This is a short course in improving a designed binder one small change at a time. The target is a PilZ domain-containing protein from Zooshikella, and the binder is a helical miniprotein of 69 residues. The sequence of the target, possibly one domain of the full protein, is: MNDRRKEQRISIAQPLEVYDVHTEHKLGSLVDLSYSGFMLLTTQSISPSRIFQCRLHLTDVPKEERTLNLGVECLWATPSNAPTLFWAGFHIIDISESAQSALEQFIDAHSEAYQTSESNS
The sequence of the starting binder is: NEERAARRAEIREMLREAYNVRSNLKRQLAEHRRKRRSARVEFIIDQIEDAIERIEEMIEELEEELRAL

A model of the two together, with the target as the first chain:
């Protein structure tokens, strides 16, 4: 029950966008992404425990795998110093097997888990 | 030159943002740690701790870049 395994995460070098399926508006831009969740910058003040149906648009993947449909729950949120921006953390609570496979492939292909920072270039 | 000065200013703004987010998350972490123990509360604590760790990594990268300019 105390499963403390850390999941692979990637920092997003290019902005990836998440859309709220219900409103068809952009929910926010990814800050990072893991197998089970993500951190987002958003223009909405989102309360923890809110649930969203989202579409995540991936890049550099086959077109039929480019859009993932996710059910997510907000676990924490905090205002940014920038006007009208908020940081929010989300846990994925609903995802199909095919979407999960595409998500994992995307993360594995873009993983920075063992790379030195780009400041070394 | 002007590009280097502009980049330094940008990094300082990003650092101010990251410090603020870290401070807010640490406050939320403390609030959850005061709640009755449950699997749900412990899960949220773990997620906030992970978020803080990621913000701290961003801070380290930004501070390193600032020193190199």
């Amino acid at each position: 029950m105390n499963d403390r395994r850390k999941e692979q995460r990637i920092s997003i070098a290019q902005p990836l966008e998440v859309y709220d399926v219900h409103t068809e508006h952009k929910l926010g831009s990814l800050v990072d992404l893991s197998y089970s969740g993500f951190m987002l910058l958003t223009t909405q003040s989102i309360s923890p425990s809110r649930i969203f149906q989202c579409r995540l648009h991936l890049t550099d993947v086959p077109k039929e795998e480019r859009t993932l449909n996710l059910g997510v729950e907000c676990l924490w949120a905090t205002p940014s110093n920038a006007p009208t921006l908020f940081w929010a953390g989300f846990h994925i609570i609903d995802i199909s097997e095919s979407a999960q496979s595409a998500l994992e492939q995307f993360i594995d292909a873009h993983s920075e888990a063992y790379q030195t920072s780009e400041s070394n270039s | 030159n002007e590009e280097r000065a502009a980049r330094r200013a940008e990094i300082r703004e990003m650092l101010r943002e990251a410090y603020n987010v870290r401070s807010n998350l640490k406050r939320q972490l403390a609030e959850h740690r005061r709640k009755r123990r449950s699997a749900r509360v412990e899960f949220i604590i773990d997620q906030i701790e992970d978020a803080i760790e990621r913000i701290e990594e961003m801070i380290e990268e930004l501070e390193e870049e600032l020193r190199a300019l």

Every structure, contact and change in binding described here is a computational estimate; none has been measured.

The site on the target is mostly a face of strands, with loops at its edges. Its centre is greasy and aromatic: Trp76 and Trp87, with Leu75, Met39 and His91 nearby. At one edge lie the polar residues Thr78, Ser80 and Asn81. Charged residues sit around the rest: Lys6, Arg9, Asp32 and Glu73. The binder meets this surface with two helices. From helix 1 it offers Glu17, Asn20, Val21, Asn24, Leu25 and Gln28; from helix 2, Arg40, Phe43, Gln47, Ile48, Asp50, Ala51, Arg54, Ile55 and Met58. Each trial below starts from the best design so far, and a substitution is kept only if the result is predicted to be better.

The first trial is Ile55Tyr. Ile55 sits on helix 2 of the binder, where its greasy side chain rests against the target's Trp87. The interaction between the target and the Ile55Tyr variant is predicted to suffer badly, so the starting design stays in place. The model no longer settles on a reliable placement for Tyr55. Tyrosine brings a polar hydroxyl along with its ring, and a likely reason is that this group finds no suitable partner in such a greasy spot.

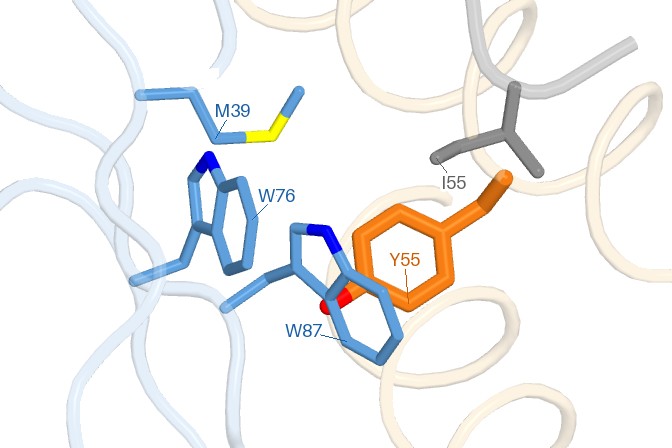
Ile55Tyr in close-up, with the old side chain in gray, the new one in orange and the target's Met39, Trp76 and Trp87 in blue. Each close-up shows one of several predicted models, with close polar atoms joined by dashes; the text follows the consensus of the predictions, so the two can differ.

The next trial is Phe43Ser, also on helix 2. Phe43 lays its aromatic ring against the target's Leu75 and His91. Predicted binding affinity following Phe43Ser turns out far lower, and the substitution is dropped. Ser43 has no lasting contact with the target. Elsewhere, the binder's Asn20 gains a hydrogen bond to the backbone of Pro79, which does not make up for the loss. Serine is probably too small and too polar to replace the ring.

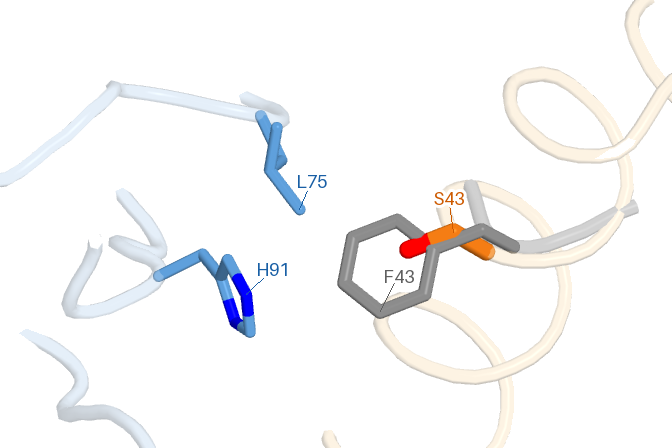
Phe43Ser in close-up, beside the target's Leu75 and His91.

The following trial joins Leu25Asn + Glu53Asp. Leu25, on helix 1, covers part of the target's Trp76; Glu53, on helix 2, has no lasting contact. The prediction places this pair far below the best design so far, which remains unchanged. Neither new side chain can be placed with confidence. Asparagine puts a polar group where a greasy one met an aromatic ring, which may be the trouble, but the two substitutions came together and their effects cannot be separated.

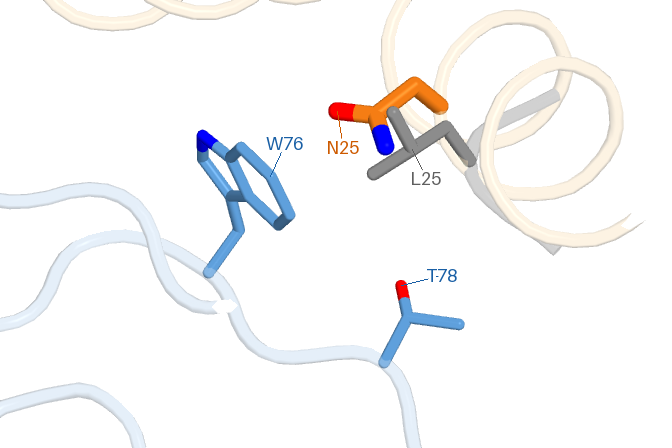
Leu25Asn in close-up, beside the target's Trp76 and Thr78.

Now comes Arg54Leu. Arg54, on helix 2, has mixed surroundings: it forms a salt bridge with the target's Asp32 and lies against Asp32 and Met39, but it is also close to Arg9, which carries the same charge. Once the Arg54Leu variant is adopted, the binder is predicted to bind the target about as before, so there is no gain to carry forward. The binder shifts on the surface, and Leu54 now lies against Trp87. Asn24 reaches Pro79, Leu25 reaches Thr78 and Phe43 reaches Ser36, while Arg16 loses its backbone hydrogen bond to Asn81 and Glu17 loses its contacts with Ser80. Perhaps the new greasy contacts, and relief from the like charge, offset the lost salt bridge.

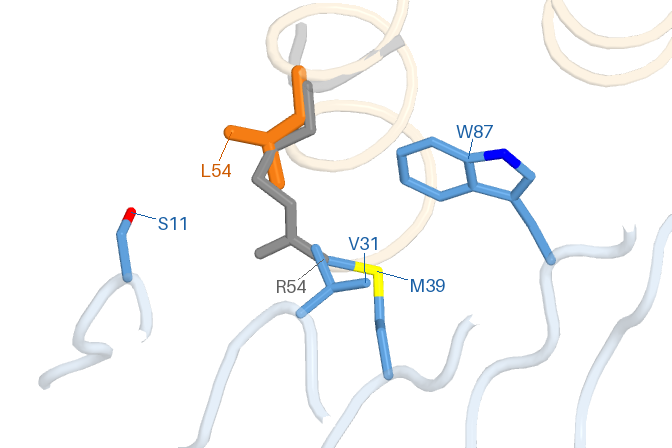
Arg54Leu in close-up, with the old binder laid onto the new pose, beside the target's Ser11, Val31, Met39 and Trp87.

Position 25 returns with Leu25Arg on its own. The leucine is still the binder's greasy cover for the target's Trp76. Swap in Leu25Arg and the binder ends up, by prediction, a much weaker binder; leucine stays. The model finds no dependable position for Arg25. Placing a long, charged side chain where a greasy one was is the likely cause, and here no second substitution clouds the result.

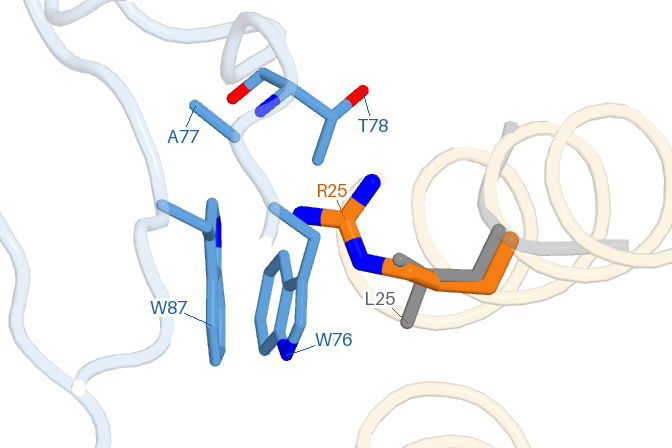
Leu25Arg in close-up, laid onto the earlier design's pose, beside the target's Trp76, Ala77, Thr78 and Trp87.

The next trial is Glu17Asp, a change that keeps the negative charge and shortens the side chain. On helix 1, Glu17 makes hydrogen bonds to the target's Ser80 and Trp87 and to the backbone of Asn81, and it also lies against Ser80 and Trp87. The interaction between the target and the Glu17Asp variant is predicted to benefit, and Asp17 is carried forward. Asp17 keeps all of these contacts and adds one with the side of Asn81, while Met58 on helix 2 now touches Val31. The shorter acid may simply suit this polar edge better, though such small changes in contact do not fully explain the gain.

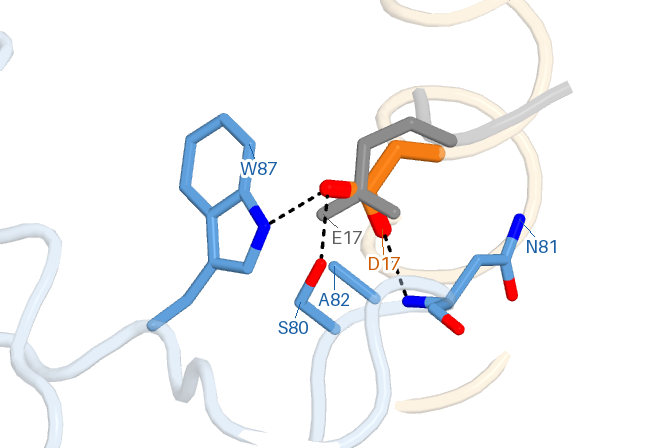
Glu17Asp in close-up, beside the target's Ser80, Asn81, Ala82 and Trp87.

With Asp17 in place, the next trial is Val21Met. Val21, one turn further along helix 1, nestles against the target's Thr78 and Trp87. Predicted binding affinity following Val21Met turns out far lower, and valine is retained. Met21 still touches both residues, but the binder shifts. Leu25 gains contact with Thr78, while Asp17 loses its hold on Trp87 and Arg16 loses its backbone hydrogen bond to Asn81. The longer methionine probably needs more room than valine, at the expense of its neighbours.

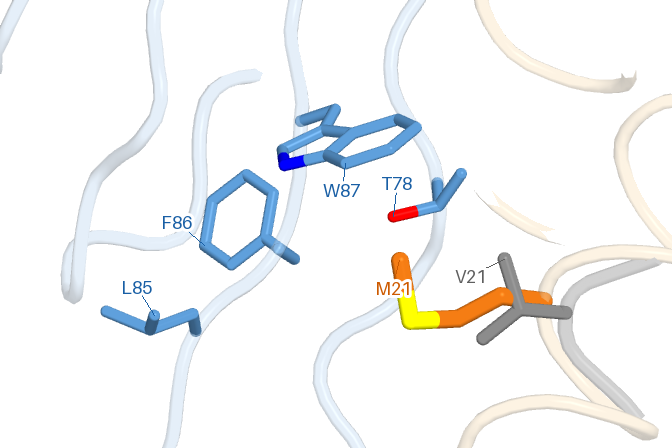
Val21Met in close-up, with the old binder laid onto the new pose, beside the target's Thr78, Leu85, Phe86 and Trp87.

Phe43Thr takes up position 43 again, where the phenylalanine spans the target's Leu75 and His91. The prediction places Phe43Thr far below the best design so far, so the phenylalanine stays. Thr43 still meets His91 but no longer reaches Leu75, and Met58 loses its contact with Val31. Threonine offers much less greasy surface than phenylalanine, which probably accounts for the drop.

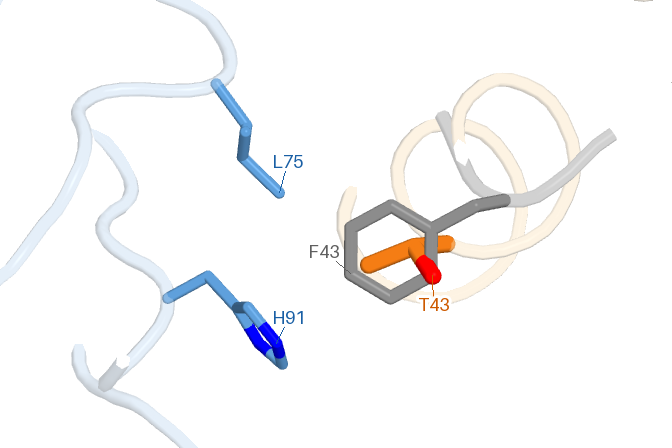
Phe43Thr in close-up, beside the target's Leu75 and His91.

The next trial combines Phe43Trp + Arg54Met. Phe43 still covers Leu75 and His91, and Arg54 still pairs with the target's Asp32 while lying against Arg9 and Met39. Once the Phe43Trp + Arg54Met variant is adopted, the binder is predicted to bind the target far more loosely, and neither substitution is kept. Neither new side chain has a trustworthy placement. Tryptophan is aromatic but larger than phenylalanine, so it may not fit. Arg54Leu alone made little difference earlier, which casts some suspicion on Trp43, but methionine is not leucine and this trial cannot settle the matter.

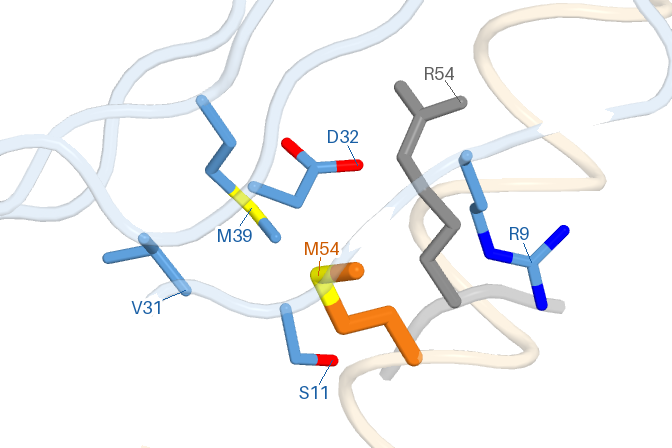
Arg54Met in close-up, beside the target's Arg9, Ser11, Val31, Asp32 and Met39.

Phe43Gln tests a polar side chain of fair length in place of the ring that touches Leu75 and His91. Swap in Phe43Gln and the binder ends up, by prediction, a much weaker binder; the best design so far is unchanged. Gln43 makes a hydrogen bond to His91, but the greasy contact with both target residues is gone. One polar contact seems a poor exchange for the buried ring.

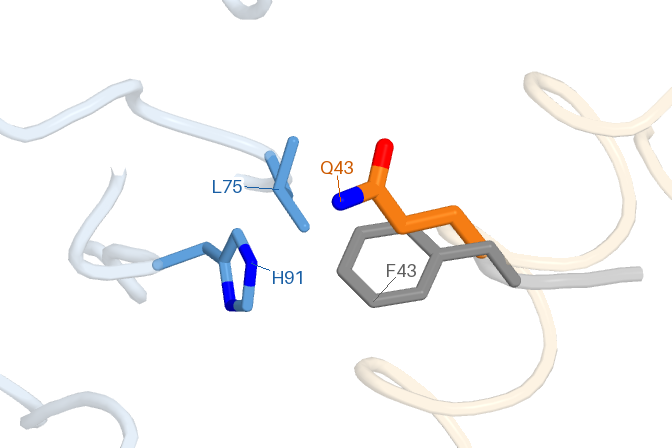
Phe43Gln in close-up, beside the target's Leu75 and His91.

Next come Asp17Lys + Glu57Ser. Asp17 holds the polar edge through Ser80, Asn81 and Trp87, while Glu57, on helix 2, forms a salt bridge with the target's Arg9. The interaction between the target and the Asp17Lys + Glu57Ser variant is predicted to suffer severely, and both substitutions are discarded. No reliable placement emerges for either side chain. One reverses a charge and the other removes one, so either could do harm, and the pair does not show which matters more.

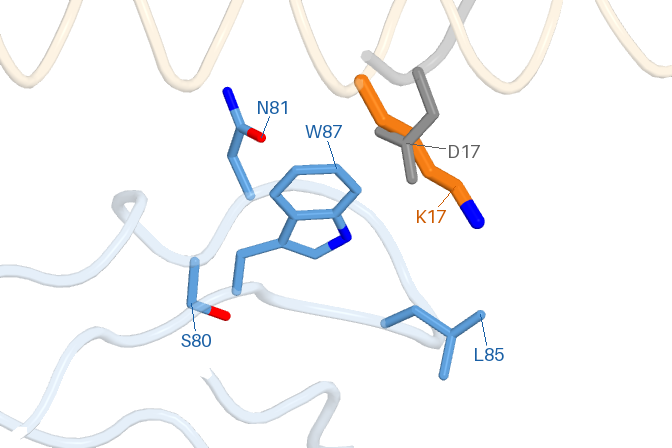
Asp17Lys in close-up, beside the target's Ser80, Asn81, Leu85 and Trp87.

The trial after that is Leu25His + Asp50Phe. Leu25 covers Trp76, and Asp50, on helix 2, has no lasting contact in the best design so far. Predicted binding affinity following Leu25His + Asp50Phe turns out lower, and the earlier residues remain. His25 touches Trp76, Thr78 and Trp87, and Phe50 lies against Arg9, Asp32 and Met39. The binder has shifted, however. Ile44 now meets Leu75 and Trp76, and Gln47 bonds to the backbone of Phe38, but Asp17 loses Ser80 and Arg16 loses its backbone hydrogen bond to Asn81. New contacts are plentiful, yet they do not make up for whatever the shift costs, and neither substitution can be blamed alone.

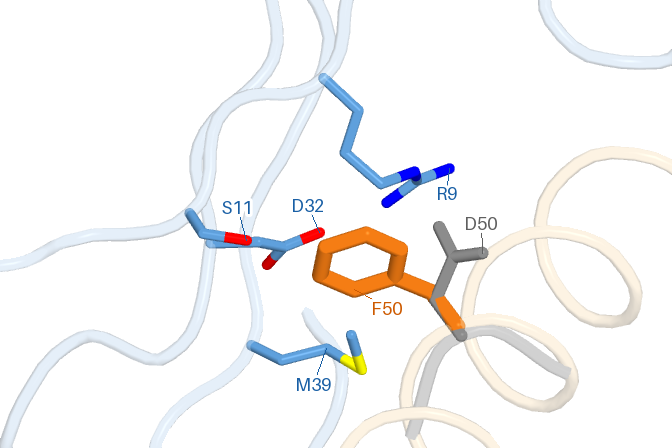
Asp50Phe in close-up, with the old binder laid onto the new pose, beside the target's Arg9, Ser11, Asp32 and Met39.

Another pair follows: Ala18Arg + Ile55Phe. Ala18, on helix 1, has no lasting contact with the target, while Ile55 now lies against both Met39 and Trp87. The prediction places this pair above the best design so far, and both substitutions are carried forward. Arg18 reaches across to Trp87, and Phe55 keeps both of the isoleucine's contacts. Asp50 gains a salt bridge with Arg9, although Arg16 loses its backbone hydrogen bond and Met58 loses Val31 and Trp87. Phe55 has the ring of the earlier Tyr55 without the polar hydroxyl, which may be why it is accepted here. How much of the gain belongs to each substitution is unknown.

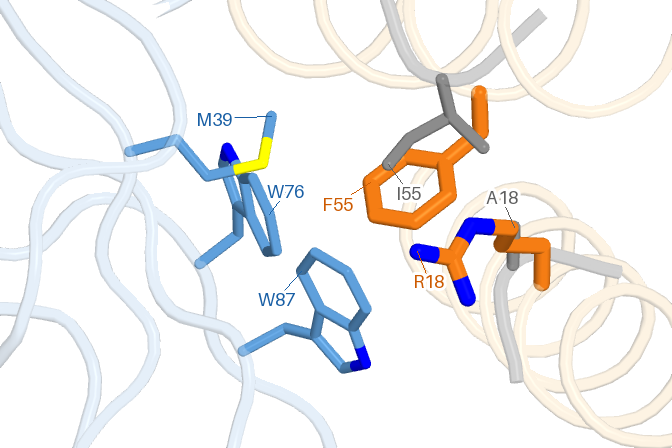
Ile55Phe and Ala18Arg in close-up, beside the target's Met39, Trp76 and Trp87.

With Asp17, Arg18 and Phe55 all in place, the next trial is Met14Glu. Met14 lies near the start of helix 1 and has no lasting contact with the target. Once the Met14Glu variant is adopted, the binder is predicted to bind the target about as before, and methionine stays. Glu14 makes no lasting contact either. The salt bridge between Asp50 and Arg9 disappears from the model, with little apparent effect. A position this far from the target probably has little direct say in binding.

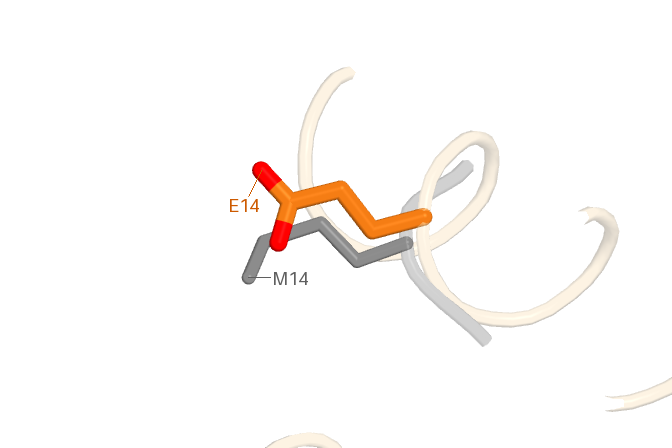
Met14Glu in close-up, with no target residue close enough to be drawn.

Glu2Leu + Val21Ala come next. Glu2 is at the far end of helix 1, away from the target, while Val21 rests against Thr78 and Trp87. Swap in Glu2Leu + Val21Ala and the binder ends up, by prediction, binding much like the best design so far, which is left as it is. Leu2 touches nothing, Ala21 keeps only faint contact with Thr78 and Trp87, and Asp17 loses its hydrogen bond to Trp87. A smaller side chain at position 21 seems tolerable, unless Leu2 is hiding a cost.

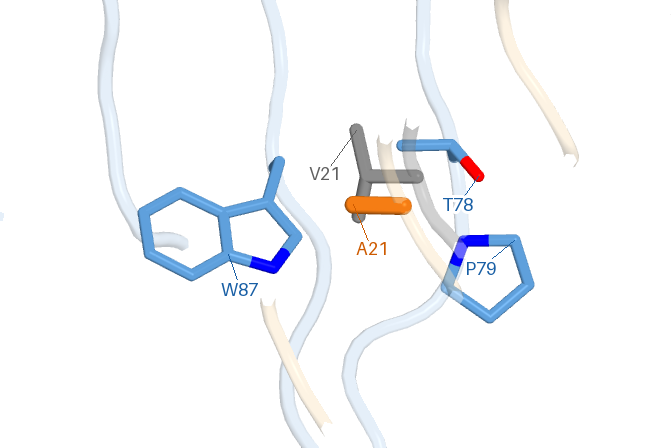
Val21Ala in close-up, beside the target's Thr78, Pro79 and Trp87.

The next trial is Arg16Ala + Glu42Gln. Arg16, on helix 1, has only a marginal contact with the target's Asn81, and Glu42, on helix 2, has none that lasts. The interaction between the target and the Arg16Ala + Glu42Gln variant is predicted to be essentially unaffected, so neither is adopted. Ala16 makes a hydrogen bond to Asn81 through its backbone, Gln42 stays clear of the target, and the salt bridge between Asp50 and Arg9 is lost. The arginine side chain was contributing little, which fits the flat result.

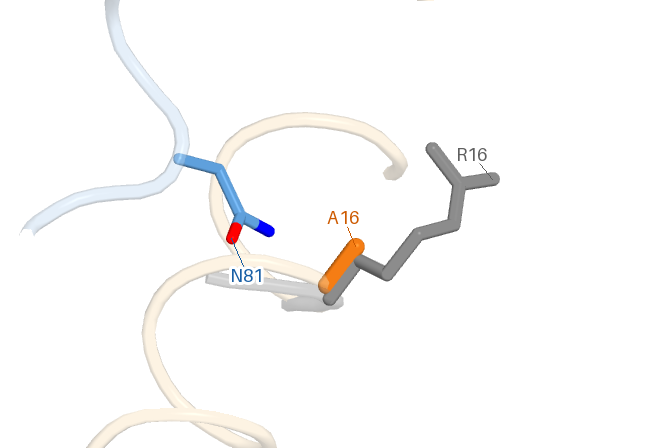
Arg16Ala in close-up, beside the target's Asn81.

Gln47Glu adds a negative charge on helix 2, where Gln47 lies against the target's Leu75. Predicted binding affinity following Gln47Glu turns out nearly unchanged, and glutamine is kept. Glu47 lies against Leu75 just as before. The two side chains are almost the same size, and the added charge seems to find neither a strong partner nor a serious clash.

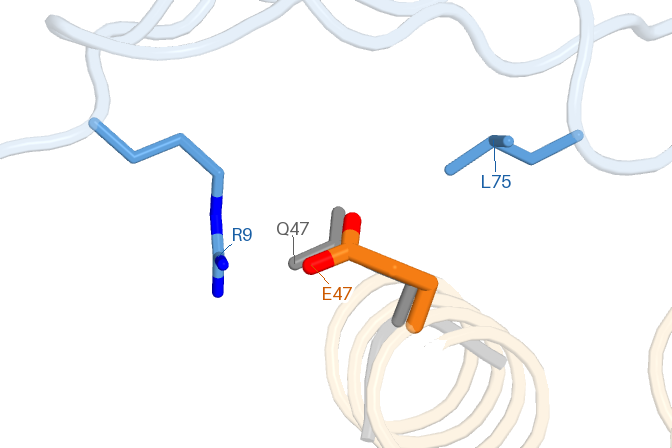
Gln47Glu in close-up, beside the target's Arg9 and Leu75.

Phe43Ala trims the ring that covers Leu75 and His91 down to a single methyl group. The prediction places Phe43Ala far below the best design so far, and phenylalanine holds its place. Ala43 has no lasting contact with the target. Asp50 picks up a salt bridge with Arg4, but that does not compensate. Alanine is greasy but small, so the likely loss is the sheer greasy surface of the ring.

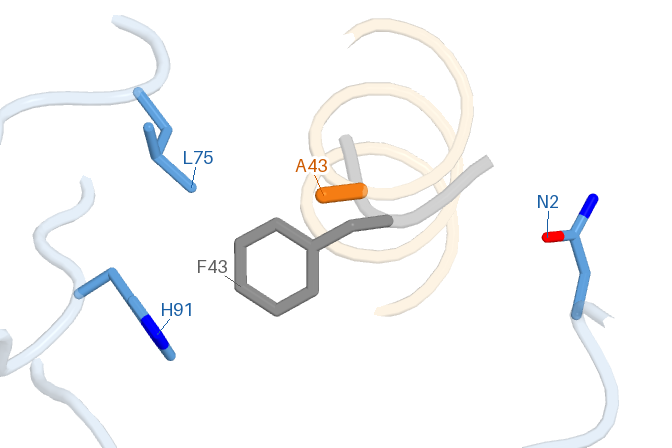
Phe43Ala in close-up, beside the target's Asn2, Leu75 and His91.

The overall best design therefore carries Glu17Asp, Ala18Arg and Ile55Phe, and it is predicted to bind far better than the starting design. Its sequence is: NEERAARRAEIREMLRDRYNVRSNLKRQLAEHRRKRRSARVEFIIDQIEDAIERFEEMIEELEEELRAL

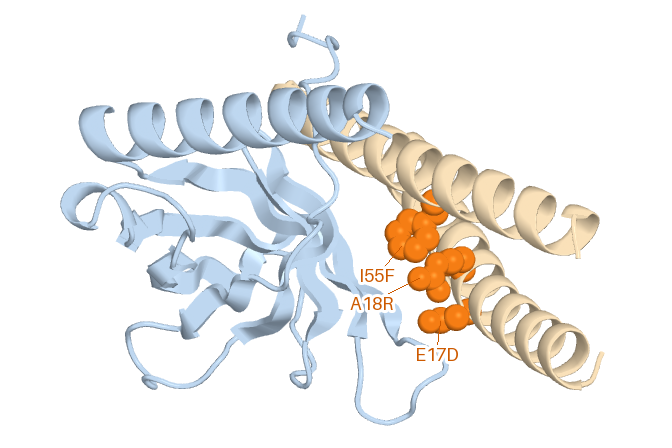
The whole final complex, with the target in pale blue, the binder in pale orange and the side chains that differ from the start as orange spheres.

What does this target want from a binder? Above all, the predictions favor a greasy, well-fitted centre. Position 43 calls for phenylalanine against Leu75 and His91: serine, threonine, glutamine and alanine each cost a great deal on their own, and tryptophan failed in a pair. Position 25 calls for leucine against Trp76. Arginine there is clearly harmful by prediction, and the pairs containing asparagine or histidine also lost ground. At position 55, next to Met39 and Trp87, greasy side chains suit. Isoleucine serves, phenylalanine was part of an improvement, and tyrosine fared badly in the starting design.

The polar edge wants a short acid. Asp17 is predicted to do better than glutamate beside Ser80, Asn81 and Trp87, while lysine appeared only in a pair that failed. Nearby, position 21 favors a compact side chain: valine works, alanine looks tolerable, and methionine is too much. Arg18 may help by reaching Trp87, but it was tested only alongside Phe55.

Around the rim, charge matters less clearly. Arg54 pairs with Asp32 yet sits near Arg9, and leucine does about as well there. Positions 14 and 47 accept the changes tried, and so, within their pairs, do 2, 16 and 42. The predictions favor leaving the greasy centre intact, avoiding polar or undersized replacements there, avoiding extra bulk at position 21, and judging a change by whether the whole binder keeps its placement rather than by how many new contacts it gains.